Engineer: The target is Retinoblastoma-like protein 1, from Methylococcaceae.

Target sequence: METVGSSAQIIPFPDPKRWSAIAKIYIDYLTLGDPRAAFFYLEYQLTALNLKEVPTVLKREIEREYRKRGFRGPVYFGKPW

Starting nanobody: QVQLVESGGGLVQAGGSLRLSCAASGRTSSILFMGWFRQAQGKEREFVATINVRLGRTYYTNSVKGRFTISRDDATNTVYLQMNSLKPEDTAIYYCAAAVEGYRPSGSGLYPFDYWGQGTQVTVSS

Analyst: Every structure and binding outcome here is computed, and none is measured.

Engineer: Numbering each chain sequentially, what does N to Q at position 52, in the binder's CDR2, do?

Analyst: That mutant is predicted to bind worse. N52 hydrogen bonds to the target's T47, whereas Q52 yields no reliable model of the complex. Glutamine offers the same amide one carbon farther out, which may be too long a reach for this spot.

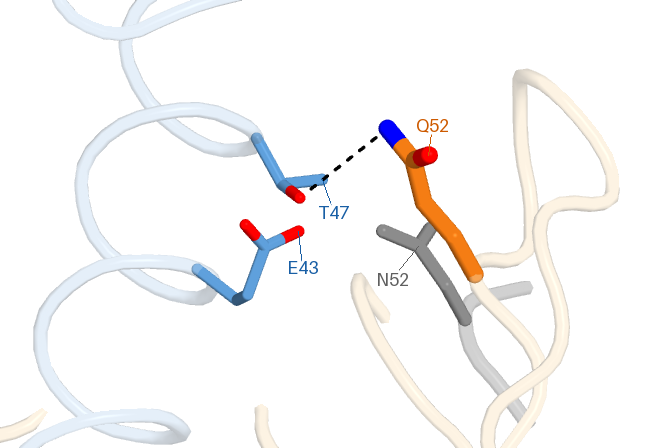
N to Q at position 52 beside target E43 and T47, with the old side chain gray, the new one orange and the target's residues blue. Only one of the repeated predictions is pictured each time, with dashes for its possible hydrogen bonds; only those that persist from model to model count as bonds in the text.

Engineer: What about F to E at position 33, in CDR1?

Analyst: It is a predicted loss. The binder's F33 lies against the target's E43 and Y44, and with glutamate there the binding geometry becomes uncertain. A negative charge so near target E43 is a plausible cause.

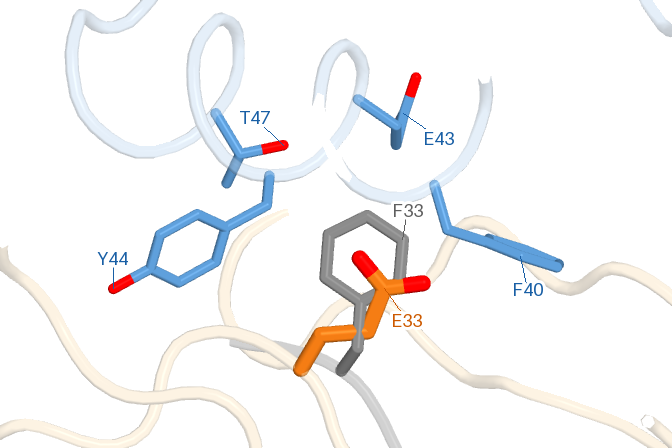
F to E at position 33, with target F40, E43, Y44 and T47.

Engineer: And F to Y at position 33?

Analyst: This is also computed to be unfavorable, so the binder keeps F33. Tyrosine only adds a hydroxyl to the ring, yet no dependable arrangement of the two proteins emerges. Space beside the target's E43 and Y44 may be tight.

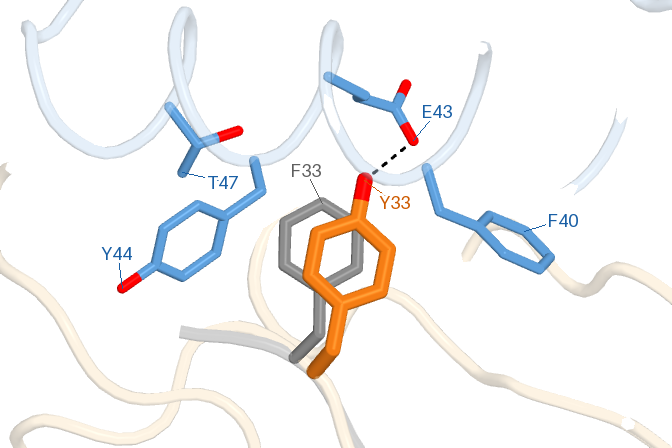
F to Y at position 33, with target F40, E43, Y44 and T47.

Engineer: How does N to D at position 52 fare?

Analyst: It is predicted to bind worse, and its placement on the target is unclear. Aspartate matches asparagine in size but cannot donate a hydrogen bond, which may matter for the link to target T47. It would also bring a negative charge near target E43.

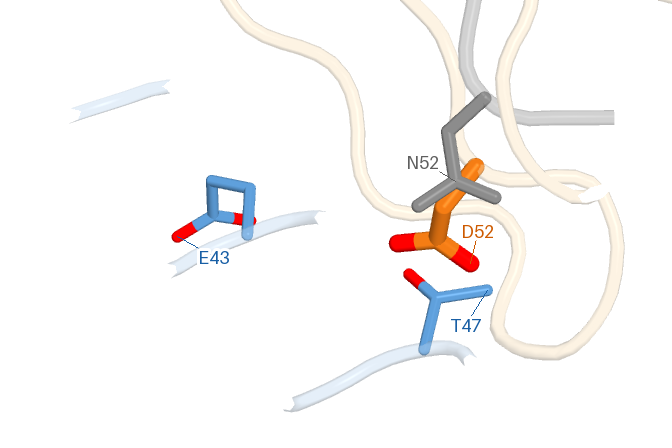
N to D at position 52, near target E43 and T47.

Engineer: In CDR3, what comes of G to A at position 102?

Analyst: A predicted loss, leaving the starting sequence as the working design. The backbone of binder G102 hydrogen bonds to target Y44, while the alanine mutant has no trustworthy pose. Glycine permits backbone angles that alanine resists, so the methyl group may disturb the loop's shape.

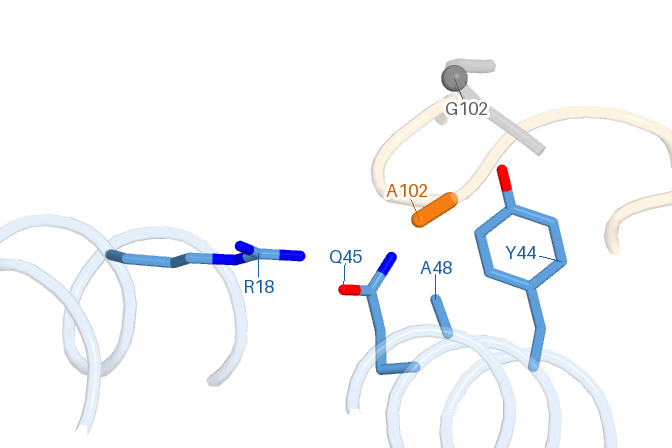
G to A at position 102, with the mutant laid onto the earlier design's pose beside target R18, Y44, Q45 and A48.

Engineer: What does Y to H at position 59, in CDR2, give?

Analyst: This mutant is predicted to bind better and becomes the working design. Y59 rests against the target's F39, F40, E43, K79 and W81 and hydrogen bonds to E43. H59 keeps that bond and all the packing except against E43, and adds a hydrogen bond to K79. Its smaller ring can both donate and accept, which probably suits a site with an acid and a base among aromatic residues.

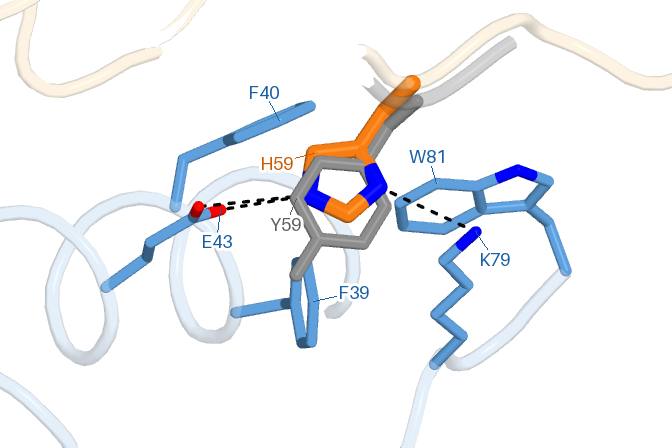
Y to H at position 59, among target F39, F40, E43, K79 and W81.

Engineer: With H59 in place, what about Y to F at position 111, in CDR3?

Analyst: The substitution is computed to be unfavorable. Y111 hydrogen bonds to target D34 and sits against R36, A37 and F40, but F111 only grazes A37 and F40. Binder A99 also loses contact with target Y44, and binder P112 with target Y41, although binder N52 gains a hydrogen bond to E43. The smaller side chain seems to leave CDR3 less well seated.

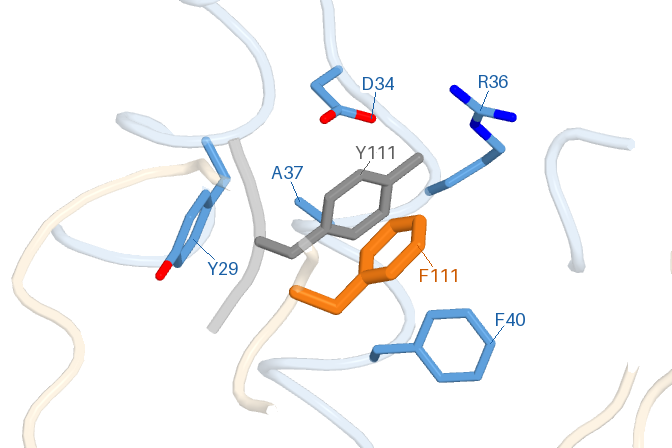
Y to F at position 111, with target Y29, D34, R36, A37 and F40.

Engineer: And Y to R at position 111?

Analyst: That is a large predicted loss, with no convincing complex. Arginine could in principle pair with target D34, but target R36 is close by and would repel it. A flexible, charged chain is probably also a poor replacement for a ring lying on A37 and F40.

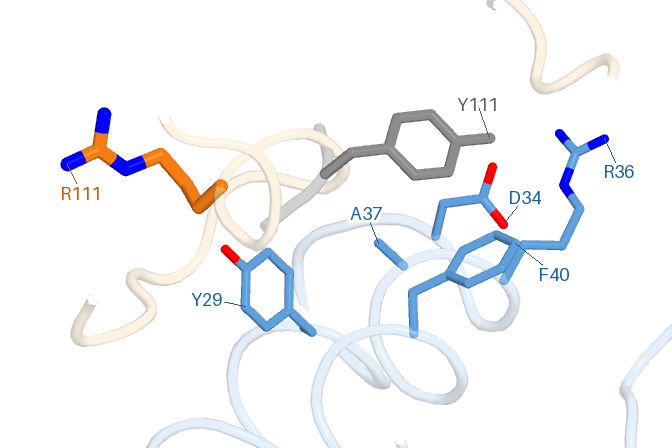
Y to R at position 111, with the mutant laid onto the earlier design's pose near target Y29, D34, R36, A37 and F40.

Engineer: Next door, how does P to H at position 112 do?

Analyst: It is predicted to bind much worse. The binder's P112 nestles against the target's F40 and Y41, and the histidine mutant cannot be placed with confidence. Proline stiffens the loop and presents a compact nonpolar surface to those rings, and histidine likely gives up both advantages.

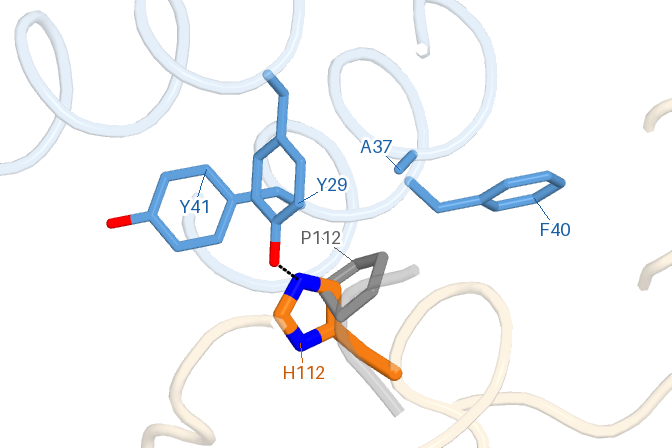
P to H at position 112, with target Y29, A37, F40 and Y41.

Engineer: What does N to Q at position 52 do now that the binder carries H59?

Analyst: Here it is computed to be strongly unfavorable. N52 still hydrogen bonds to target T47 in the working design, and Q52 again leaves the pose unresolved. The short amide appears to fit better with either residue at position 59.

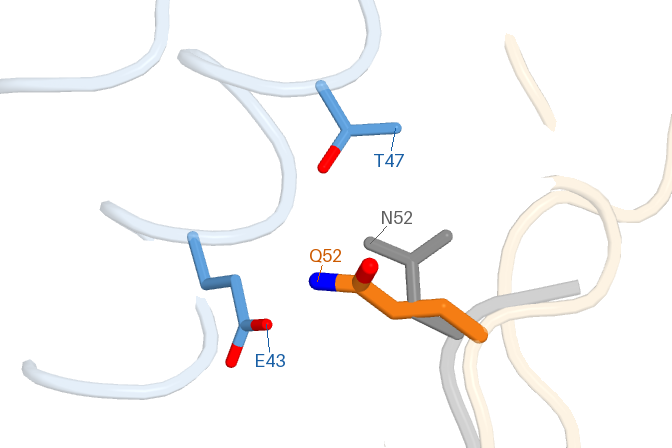
N to Q at position 52, with the mutant laid onto the earlier design's pose beside target E43 and T47.

Engineer: Back in CDR1, what about L to A at position 32?

Analyst: The predicted loss is large. L32 covers the target's Y44, T47 and A48, while A32 gives no reliable complex. Alanine is presumably too short to fill that patch of helix surface.

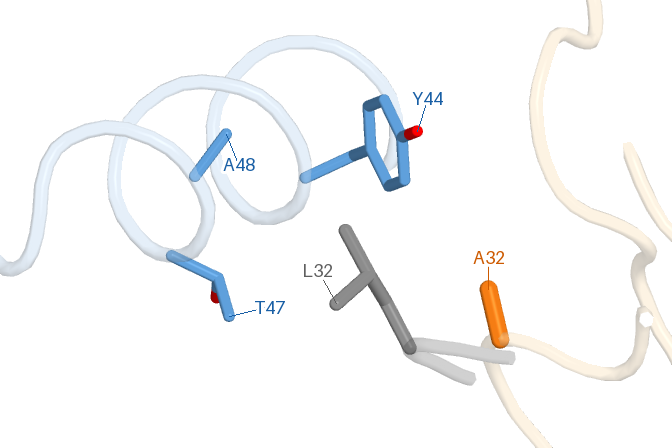
L to A at position 32, facing target Y44, T47 and A48.

Engineer: And L to F at position 32?

Analyst: This mutant too is predicted to bind much worse, so L32 stays. Its pose is uncertain, but phenylalanine is just as nonpolar, which points to shape. Leucine's branched, medium-sized chain may fit against target Y44, T47 and A48 in a way that a wide, flat ring cannot.

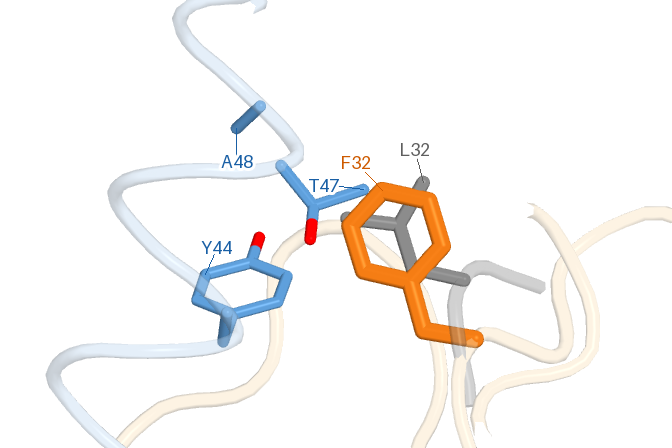
L to F at position 32, facing target Y44, T47 and A48.

Engineer: What happens with F to G at position 33?

Analyst: It brings a large predicted gain, and G33 joins H59 in the working design. F33 presses on target E43, Y44 and T47 in the preceding design, whereas G33 only brushes Y44. Elsewhere, binder N52 gains a hydrogen bond to target E43, binder Y111 gains one to R36, and binder E101 comes to rest on A48. Binder R54 loses its hydrogen bond to the backbone of target T47, and binder V100 and G102 lose their backbone bonds to Y44.

Those trades alone do not explain the size of the gain. My inference is that removing the side chain lets the loops settle differently against the helix, which glutamate and tyrosine would be too large to allow.

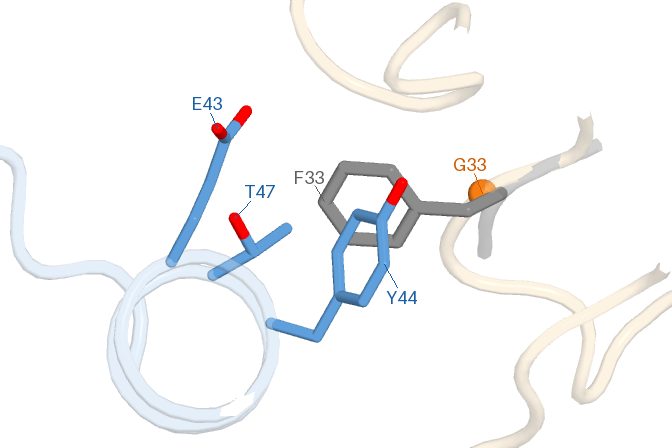
F to G at position 33, with target E43, Y44 and T47.

Engineer: On that background, how does Y to W at position 111 fare?

Analyst: It is computed to be favorable and is carried forward. Y111 hydrogen bonds to target D34 and R36 and lies on R36, A37 and F40. W111 gives up both bonds but packs against all four residues. Taken with the phenylalanine and arginine mutants, this suggests that the site rewards an uncharged ring that reaches D34 and R36, whether by a hydroxyl or by a broader surface.

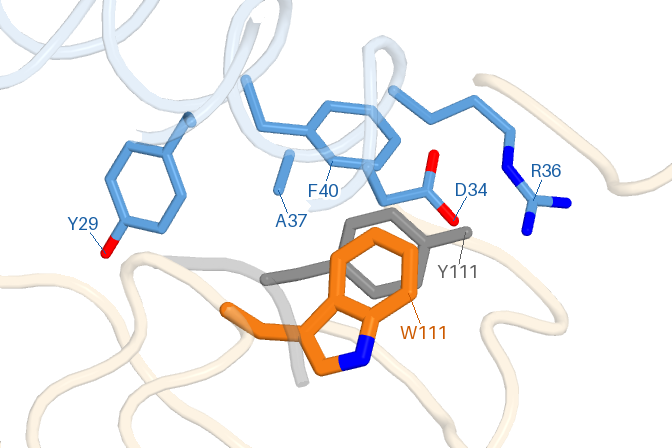
Y to W at position 111, with target Y29, D34, R36, A37 and F40.

Engineer: What about F to Y at position 113, also in CDR3?

Analyst: Predicted binding is about the same, and the working design keeps F113. Both rings lie against target Y44, and tyrosine adds a hydrogen bond to it. That bond may do little more than repay the cost of taking the hydroxyl away from water.

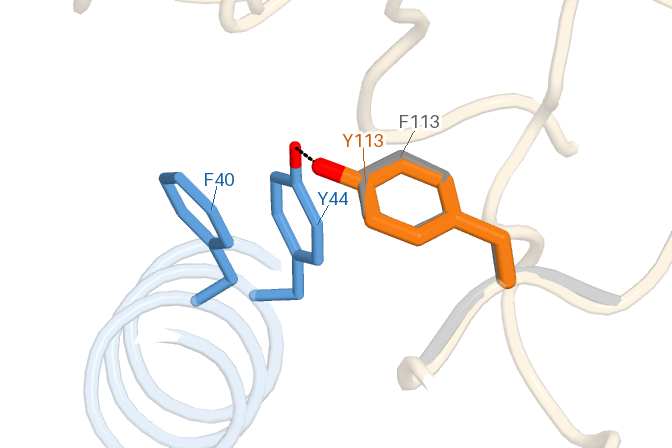
F to Y at position 113, with the old binder laid onto the new pose beside target F40 and Y44.

Engineer: And I to F at position 51, in CDR2?

Analyst: It is computed to be roughly neutral, so I51 stays. Either residue makes only marginal contact with target Y44, which likely leaves the larger ring little to add. Binder R57 loses its salt bridge to target E43, with no evident net cost.

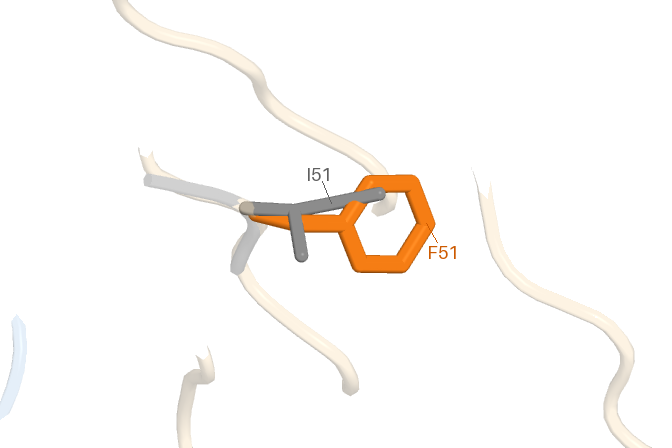
I to F at position 51, with no target residue close enough to be drawn.

Engineer: Which design comes out best overall?

Analyst: The one carrying G33, H59 and W111. It is predicted to bind much better than the starting nanobody, and its modelled interface is confident.

Final sequence: QVQLVESGGGLVQAGGSLRLSCAASGRTSSILGMGWFRQAQGKEREFVATINVRLGRTHYTNSVKGRFTISRDDATNTVYLQMNSLKPEDTAIYYCAAAVEGYRPSGSGLWPFDYWGQGTQVTVSS

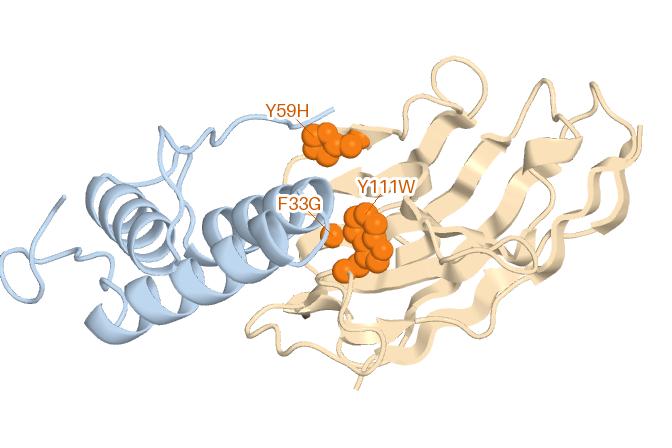
The whole final complex, with the target pale blue, the binder pale orange and the side chains that differ from the start as orange spheres.

Engineer: So what does this target want from a binder?

Analyst: The predictions favor close, well-shaped packing on its helical surface, especially around F40 and Y44. Target F40 is enclosed by binder F47, T50, H59, W111 and P112, while target Y44 meets binder L32, A99 and F113. Binder position 111 does best with a broad aromatic side chain spanning target D34 to F40, position 112 with a compact proline, and position 32 with leucine over a smaller or larger replacement. Glycine is preferred at 33 and, as tested in the starting design, at 102.

The polar contacts center on target E43, which pairs with binder N52, H59 and R57. The models favor a short, neutral amide at 52, which also reaches target T47, and histidine at 59, which also reaches target K79.

They disfavor bulk at binder position 33, acidic residues at 33 or 52 near target E43, a longer amide at 52, and arginine or plain phenylalanine at 111. An extra hydrogen bond does not guarantee a predicted gain, and a residue that touches the target may still be worth removing.